# Antibody design against a gamma-glutamylcyclotransferase AIG2-like protein

The target is a gamma-glutamylcyclotransferase AIG2-like domain-containing protein from Bacteroidota.

Target sequence: MKDLQSMPALIIYGSLAPGESNHSVMDSIKGEWQKAIIKGKLEEGGWGSSLGYHGFILMPKDQAETINCYVLFSDDLTANWDYLDEFEGDGYTRIQTEYELENGEKGTGFIYALKQ

Starting Fv, heavy (HC) and light (LC) chains, each numbered sequentially: VH: DVQLQESGPSLVKPSQTLSLTCSVTGDTSKTSIWSWIRKFPGNRLEYMGYVFKDGVASYNPSLKSRISITRDTSKNQYYLDLNSVTTEDTATYYCANFNFYYWGQGTLVTVSA VL: DIVLTQSPATLSVTPGNSVSLSCRASQSIAKELHWYQQKSHESPRLLIKYVSELMSGIPSRFSGSGSGTDFTLSINSVETEDFGMYFCQQRSGNLFTFGGGTKLEIK

Here is the predicted structure of the unmutated complex.
Amino acid sequence: MKDLQSMPALIIYGSLAPGESNHSVMDSIKGEWQKAIIKGKLEEGGWGSSLGYHGFILMPKDQAETINCYVLFSDDLTANWDYLDEFEGDGYTRIQTEYELENGEKGTGFIYALKQ
Amino acid sequence: DVQLQESGPSLVKPSQTLSLTCSVTGDTSKTSIWSWIRKFPGNRLEYMGYVFKDGVASYNPSLKSRISITRDTSKNQYYLDLNSVTTEDTATYYCANFNFYYWGQGTLVTVSA
Amino acid sequence: DIVLTQSPATLSVTPGNSVSLSCRASQSIAKELHWYQQKSHESPRLLIKYVSELMSGIPSRFSGSGSGTDFTLSINSVETEDFGMYFCQQRSGNLFTFGGGTKLEIK
Repeated sequence: MKDLQSMPALIIYGSLAPGESNHSVMDSIKGEWQKAIIKGKLEEGGWGSSLGYHGFILMPKDQAETINCYVLFSDDLTANWDYLDEFEGDGYTRIQTEYELENGEKGTGFIYALKQ
Repeated sequence: DVQLQESGPSLVKPSQTLSLTCSVTGDTSKTSIWSWIRKFPGNRLEYMGYVFKDGVASYNPSLKSRISITRDTSKNQYYLDLNSVTTEDTATYYCANFNFYYWGQGTLVTVSA
Repeated sequence: DIVLTQSPATLSVTPGNSVSLSCRASQSIAKELHWYQQKSHESPRLLIKYVSELMSGIPSRFSGSGSGTDFTLSINSVETEDFGMYFCQQRSGNLFTFGGGTKLEIK
């Protein structure tokens, strides 16, 4: 049984998510999608903002809000970071933050946060 | 750095297909999404679409029935086909990377009988 | 589609004077607004990304401001090499769009 927590992880909270307008960008990246939450803030900005997709910002624990998201667990991510970085653009910074899956398991994954 | 060069015919007859090539050289390790843009007489710019290195493409809805953007990764070449052209398709055609940091020099295509 | 309206269409200026070019979006694009310069017989060149971030090599006399729907490109003390076309461009929606341009010409 493959341990998802040992795989590279990308946290997806906007247009790349399953069922969202740009999800097809992820078609070439094979992996396992899990629902999750993260702590932070969504602020107007970034690609997709005119479609209602706001950008993630890290917040101090006492100011952070719960945000619904997905985590993509994929061994393909390492070969595709440059592709994803290009698509998101340099208005975002790829950083790490903690997620919590629906089953309560916690881990750390990469996320595209708005550049401050 | 990345360099882009458009090539193809400068004159196309109405109802024919306009076909252009974008040749990409230099360090492409950070650039895998390529765009086509055109500038009409009167200086109006129109984004036409893009293609990923893996071949997935996205198009301007106004062109979707007539446009195809494809690639040959072994040659680092990216192609624009625009079908059923009219004189309204006369423009200077540019290729560029996705973020528009690198542009080709542009090629004027005239659609005329 | 997000429409970008640039004004004025033509701006005549004596070198040494300062100018401001306007770009207005048909809906909020937050800070997803970029400025390009195109001189005669050249390709467009990215000047400013994300409203106010100057690209490497662009003179500090260029600056940008705004957010939401109203954006401005400013050029302090215009120099002769600054004449040409200026376009704004948005990358907020699924379709990238450009403004109609402002021609900056010598008075």

All structures and binding outcomes here are computed predictions, not measurements.

## Round 1: HC S32H, HC V56N, LC N94F

Do these swaps leave affinity intact?

Result: Predicted affinity actually increases, and all three carry forward. In CDR-L3, LC N94 packs only against target L51, whereas phenylalanine also reaches S15, W47, G48 and Y53. HC H32 in CDR-H1 keeps serine's hydrogen bonds to target E86 and adds packing on D82 and Y83. HC N56 in CDR-H2 only grazes the target. Broader ring packing may help, but no swap is isolated.

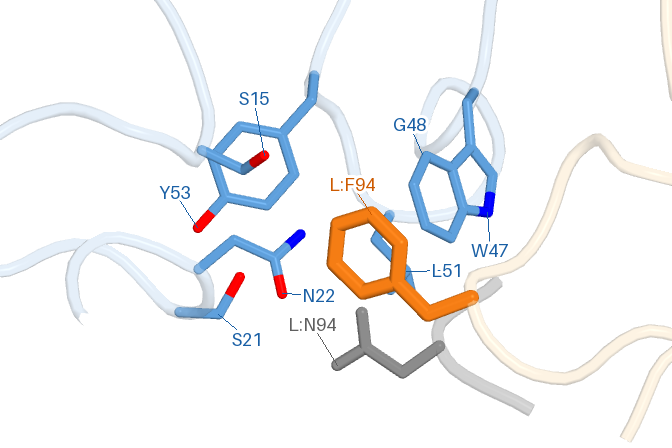
LC N94F near target W47, L51 and Y53, with the old side chain gray, the new one orange and target residues blue. These views use one predicted model apiece and draw its polar contacts as dashes; some don't hold up in repeat predictions, and the text doesn't count them.

## Round 2: HC D54N

Is there any binding penalty from removing this CDR-H2 charge?

Result: None is predicted, and no bonus either, so the swap is dropped. Both side chains merely brush target S28 and Y83.

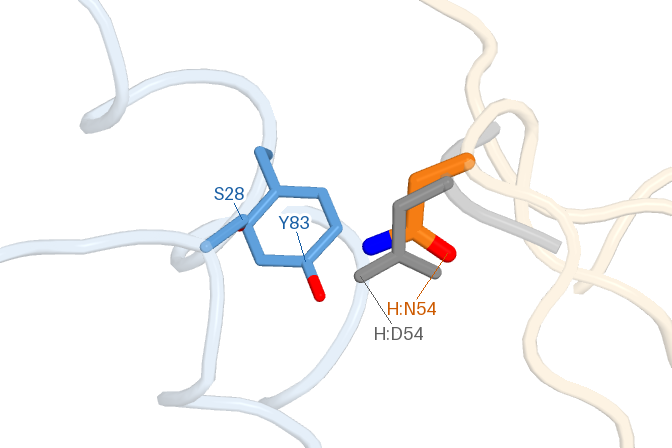
HC D54N beside target S28 and Y83.

## Round 3: HC Y101F, LC Y50V

Where does this variant land relative to the best design so far?

Result: Below it in predicted binding. HC Y101 in CDR-H3 loses the hydroxyl that bonds to target D90. LC Y50 in CDR-L2 packs on target D90 and G91 and bonds to the G91 backbone, while valine makes no steady contact. Either loss could matter.

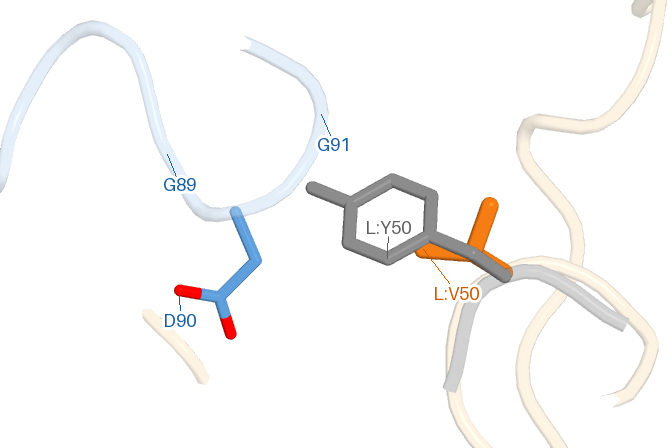
LC Y50V beside target G89, D90 and G91.

## Round 4: LC K49G, LC S92T

Does this pair favor or disfavor binding?

Result: It strongly disfavors predicted binding. Glycine removes the salt bridge from framework residue LC K49 to target D90. In CDR-L3, threonine packs on target W47 and S50 but replaces serine's hydrogen-bond network along G48, S49 and S50 with a bond to S50 alone. Its branch may disturb the close backbone pairing.

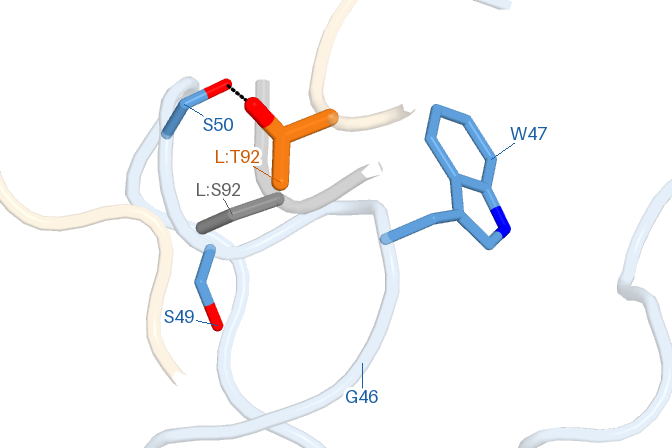
LC S92T beside target W47, S49 and S50.

## Round 5: HC F52Y, LC S28N, LC R91K

Does affinity survive these swaps?

Result: Yes, predicted affinity is about the same, and none is kept. HC Y52 in CDR-H2 trades packing on target F87 for a hydrogen bond to S24. LC N28 in CDR-L1 preserves the bond to target E44. LC K91 in CDR-L3 still packs on target W47 but lacks arginine's bonds to the F87 and E88 backbone.

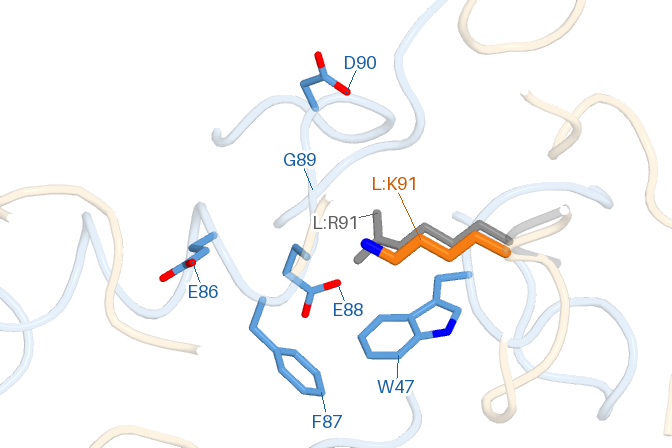
LC R91K near target W47, F87 and E88.

## Round 6: LC Y50T

Is there a binding penalty from threonine here?

Result: Yes, a penalty is predicted. The short side chain loses tyrosine's packing on target D90 and G91 and its bond to the G91 backbone. This lone swap suggests that reaching the loop matters, and that valine contributes to round 3's drop.

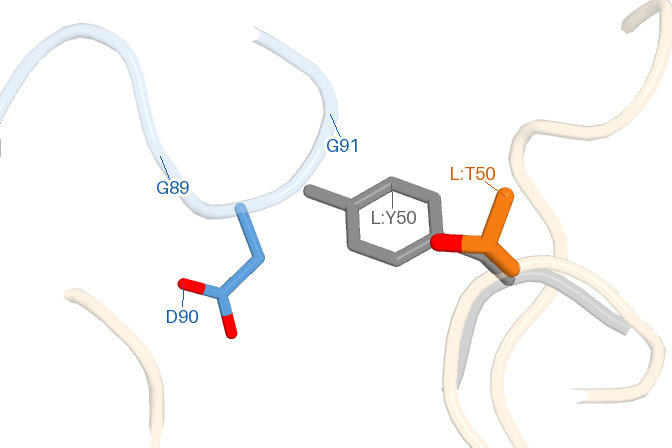
LC Y50T beside target G89, D90 and G91.

## Round 7: LC Y50W, LC R91N

How does this variant compare with the best design so far?

Result: Its predicted binding falls far below. Tryptophan retains packing on target D90 and G91 but not the hydrogen bond. Asparagine, much shorter than arginine, barely reaches target W47 and loses the F87 and E88 backbone bonds. The blame cannot be divided.

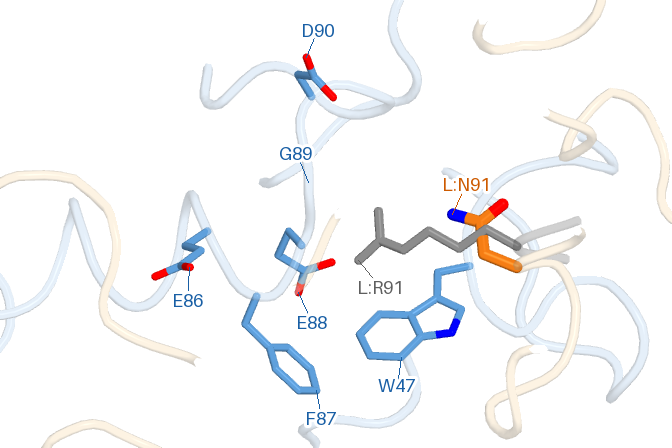
LC R91N near target W47, F87 and E88.

## Round 8: HC Y50L, HC N56Y, LC S28K

Do these swaps help or hinder binding?

Result: They hinder it in the prediction. LC K28 turns a hydrogen bond with target E44 into a salt bridge, and HC Y56 bonds to target S24. However, HC L50 in CDR-H2 loses tyrosine's faint touch on target N22 and F87, and LC E32 and G93 lose bonds to target G46 and W47. New polar contacts need not bring a net gain.

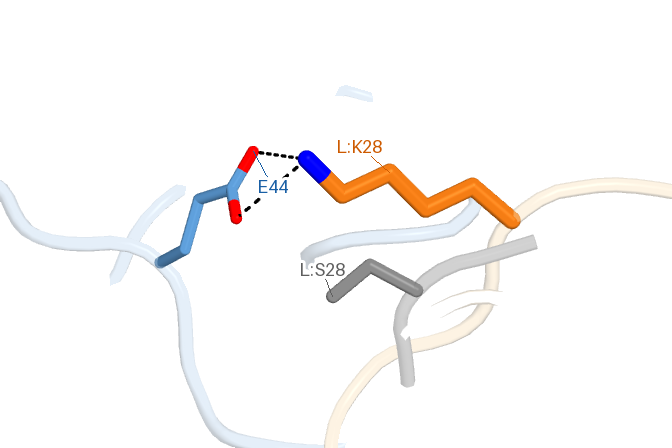
LC S28K beside target E44.

## Round 9: HC Y101Q, LC A30G, LC F94N

Is affinity preserved with these swaps?

Result: Yes, predicted affinity holds roughly level, and none is kept. HC Q101 loses the bond to target D90, LC G30 in CDR-L1 loses packing on target E44, and LC N94 exchanges broad packing for a bond to target N22. The contacts do not explain this tolerance, which cautions against crediting round 1 to phenylalanine alone.

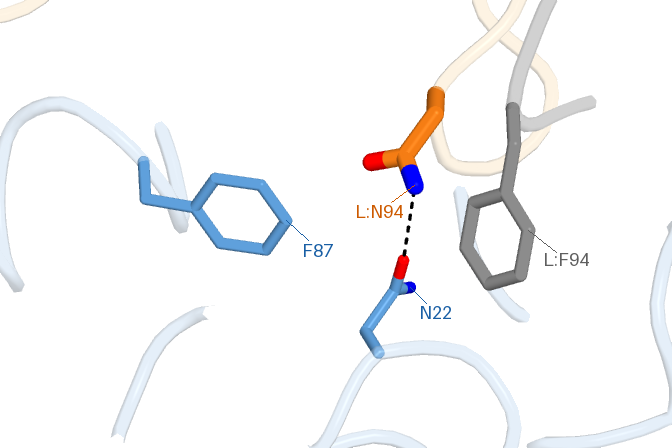
LC F94N near target N22 and F87, with the old binder laid onto the new pose.

## Round 10: HC K53L, LC E32S

Do these swaps carry a binding penalty?

Result: Yes, a large predicted one, with no reliable placement of the antibody. Beforehand, HC K53 in CDR-H2 packs on target Y83, and LC E32 in CDR-L1 packs on target G46 and bonds to its backbone. Serine may be too short for that job, but the new contacts are unknown.

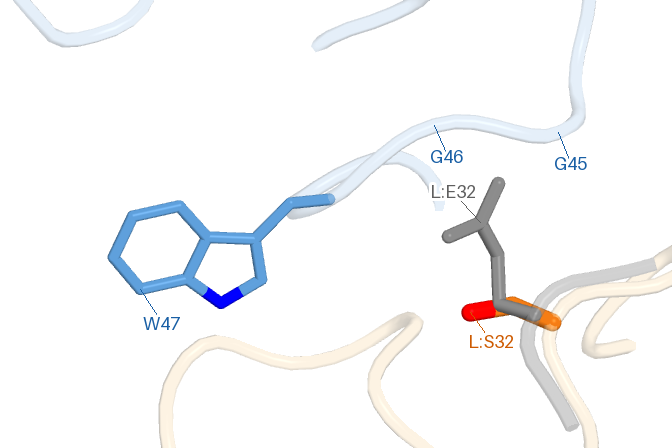
LC E32S beside target G45, G46 and W47.

## Round 11: HC I33R

Where does this CDR-H1 variant stand against the best design so far?

Result: Far below it in predicted binding. Arginine keeps the backbone bond to target E86 and adds a bond to the F87 backbone, but loses isoleucine's packing on E86. HC H32 and F98 also lose packing on target D82 and F87, respectively. A long, charged side chain probably fits this compact site poorly.

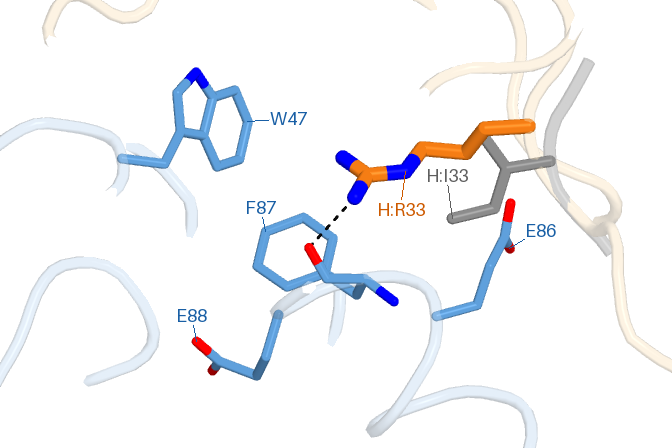
HC I33R near target W47, E86 and F87.

## Round 12: HC D54N, HC F100P

Does this combination favor or disfavor binding?

Result: It favors predicted binding, and both swaps carry forward. HC N54 now bonds to the backbone of target S24 and V25, while HC K53 and N56 gain bonds to target N80 and D27. HC position 100 in CDR-H3 makes no steady target contact before or after. Since HC D54N alone is neutral, proline may act indirectly by shaping the loop, alone or together with asparagine.

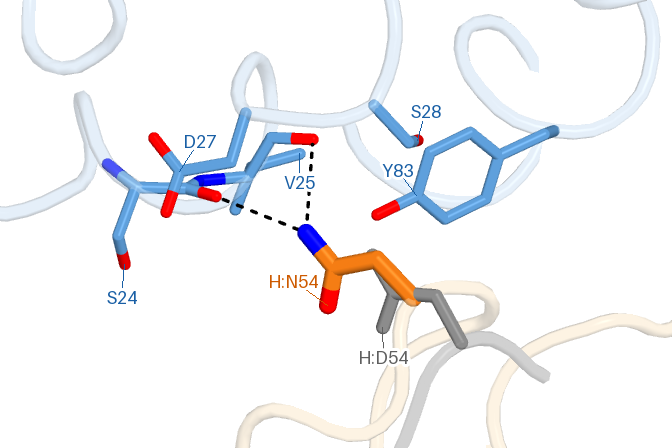
HC D54N near target S24, V25 and D27.

## Round 13: HC F52L

Does leucine leave affinity intact?

Result: Predicted affinity actually rises, and the swap carries forward. Both side chains pack on target V25, Y83 and F87, so the contacts do not explain the gain. Smaller, more flexible leucine may fit this hydrophobic patch more comfortably.

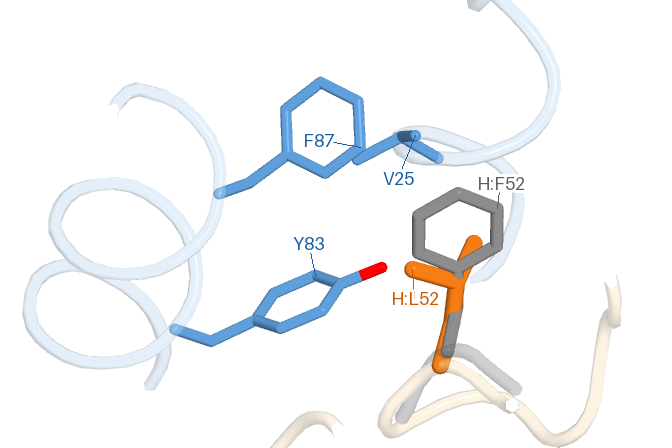
HC F52L beside target V25, Y83 and F87.

## Round 14: HC I33L, LC F96A

Is there any binding cost to this pair?

Result: Yes, a cost is predicted. HC L33 keeps isoleucine's contacts with target Y83, E86 and F87, while alanine in CDR-L3 loses phenylalanine's packing on target W47. The missing ring is the likelier cause, though leucine's different shape may contribute.

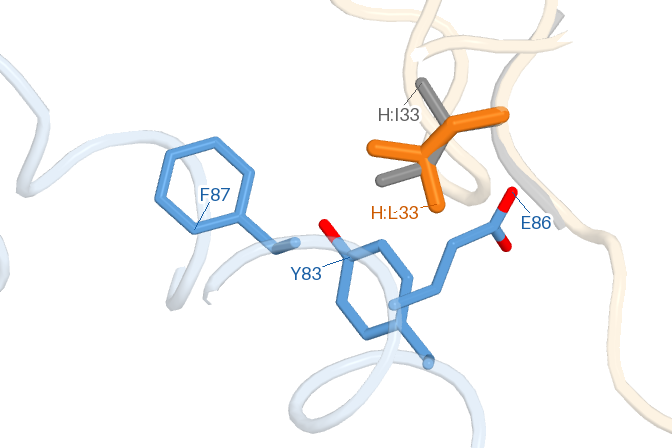
HC I33L beside target Y83, E86 and F87.

## Round 15: HC N97S

Where does this variant land relative to the best design so far?

Result: On par in predicted binding, so it is not kept. This CDR-H3 asparagine only grazes target E86, leaving serine little to lose.

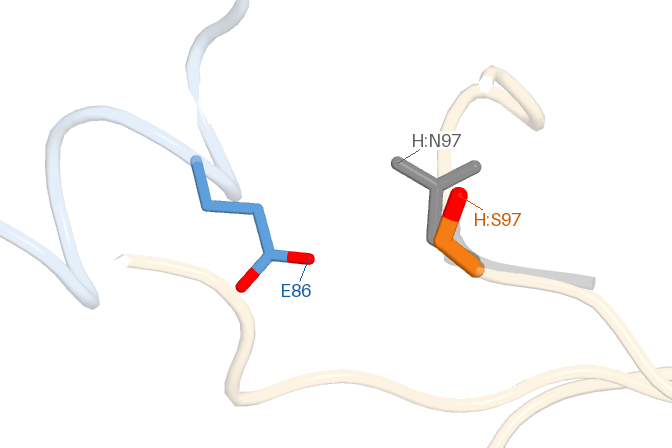
HC N97S near target E86.

## Round 16: HC K53E, HC F98H

Do these swaps work for or against binding?

Result: Strongly against it, by prediction. Glutamate keeps packing on target Y83 but cannot donate lysine's hydrogen bonds to N80 and the A79 backbone. It also adds negative charge facing an acidic helix. In CDR-H3, the smaller, more polar histidine retains packing on target E86 and F87 but loses W47. Either swap could be responsible.

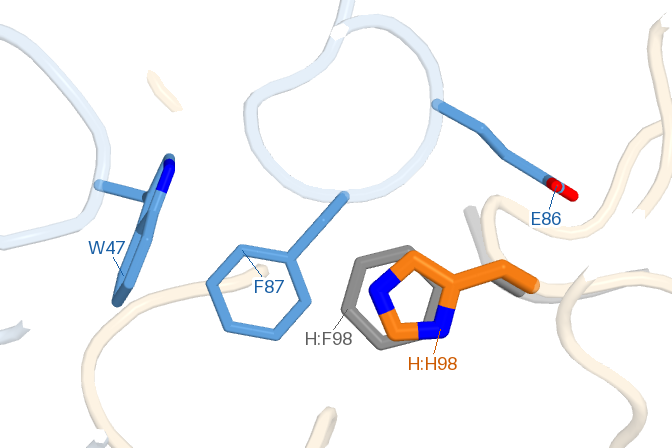
HC F98H beside target W47, E86 and F87.

## Round 17: HC L52Y

Is affinity maintained with tyrosine here?

Result: No, predicted affinity drops. Tyrosine packs on the same target residues, V25, Y83 and F87, so the contacts give no clear reason. Together with rounds 5 and 13, this suggests the patch tolerates a ring but prefers leucine.

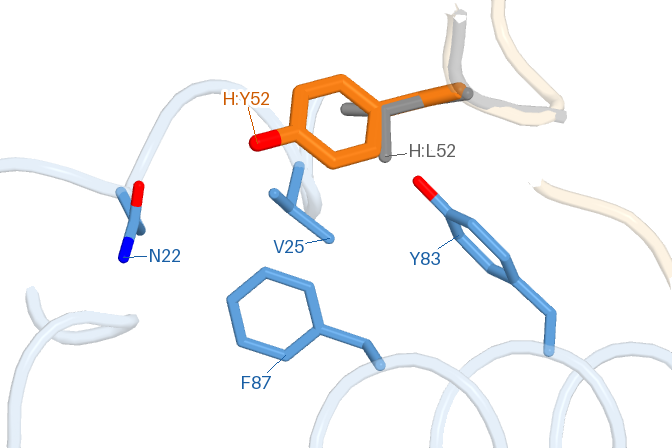
HC L52Y near target V25, Y83 and F87.

## The final design

The best design overall comes from round 13 and carries HC S32H, F52L, D54N, V56N and F100P, plus LC N94F. It is predicted to bind far better than the start, with a confidently modelled interface.

Final sequences: VH: DVQLQESGPSLVKPSQTLSLTCSVTGDTSKTHIWSWIRKFPGNRLEYMGYVLKNGNASYNPSLKSRISITRDTSKNQYYLDLNSVTTEDTATYYCANFNPYYWGQGTLVTVSA VL: DIVLTQSPATLSVTPGNSVSLSCRASQSIAKELHWYQQKSHESPRLLIKYVSELMSGIPSRFSGSGSGTDFTLSINSVETEDFGMYFCQQRSGFLFTFGGGTKLEIK

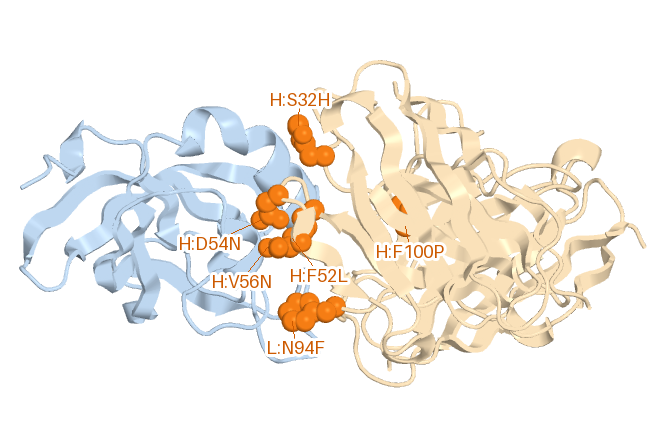
The final complex, with the target pale blue, the binder pale orange and side chains that differ from the start as orange spheres.

## What this target wants

The predictions favor compact hydrophobic side chains against target Y83 and F87: leucine at HC 52 and isoleucine at HC 33. They disfavor arginine at HC 33 and prefer leucine to an aromatic ring at HC 52. At target D90 and G91, they favor LC Y50, which both packs and hydrogen-bonds, over short replacements.

Other preferences rest on combined swaps and are less certain. Target W47 appears to suit the rings of HC F98 and LC F96 and the long side chain of LC R91. The target's G46–S50 stretch suits hydrogen bonds from LC E32 and a small, unbranched LC S92. Lysines at LC 49 and HC 53 serve target D90 and N80, and variants that replace them fare poorly. HC H32 and LC F94 add packing, while HC N54 and N56 supply polar contacts alongside the indirectly acting HC P100.

Overall, the predictions favor preserving close packing and backbone hydrogen bonds over trading them for new charged contacts.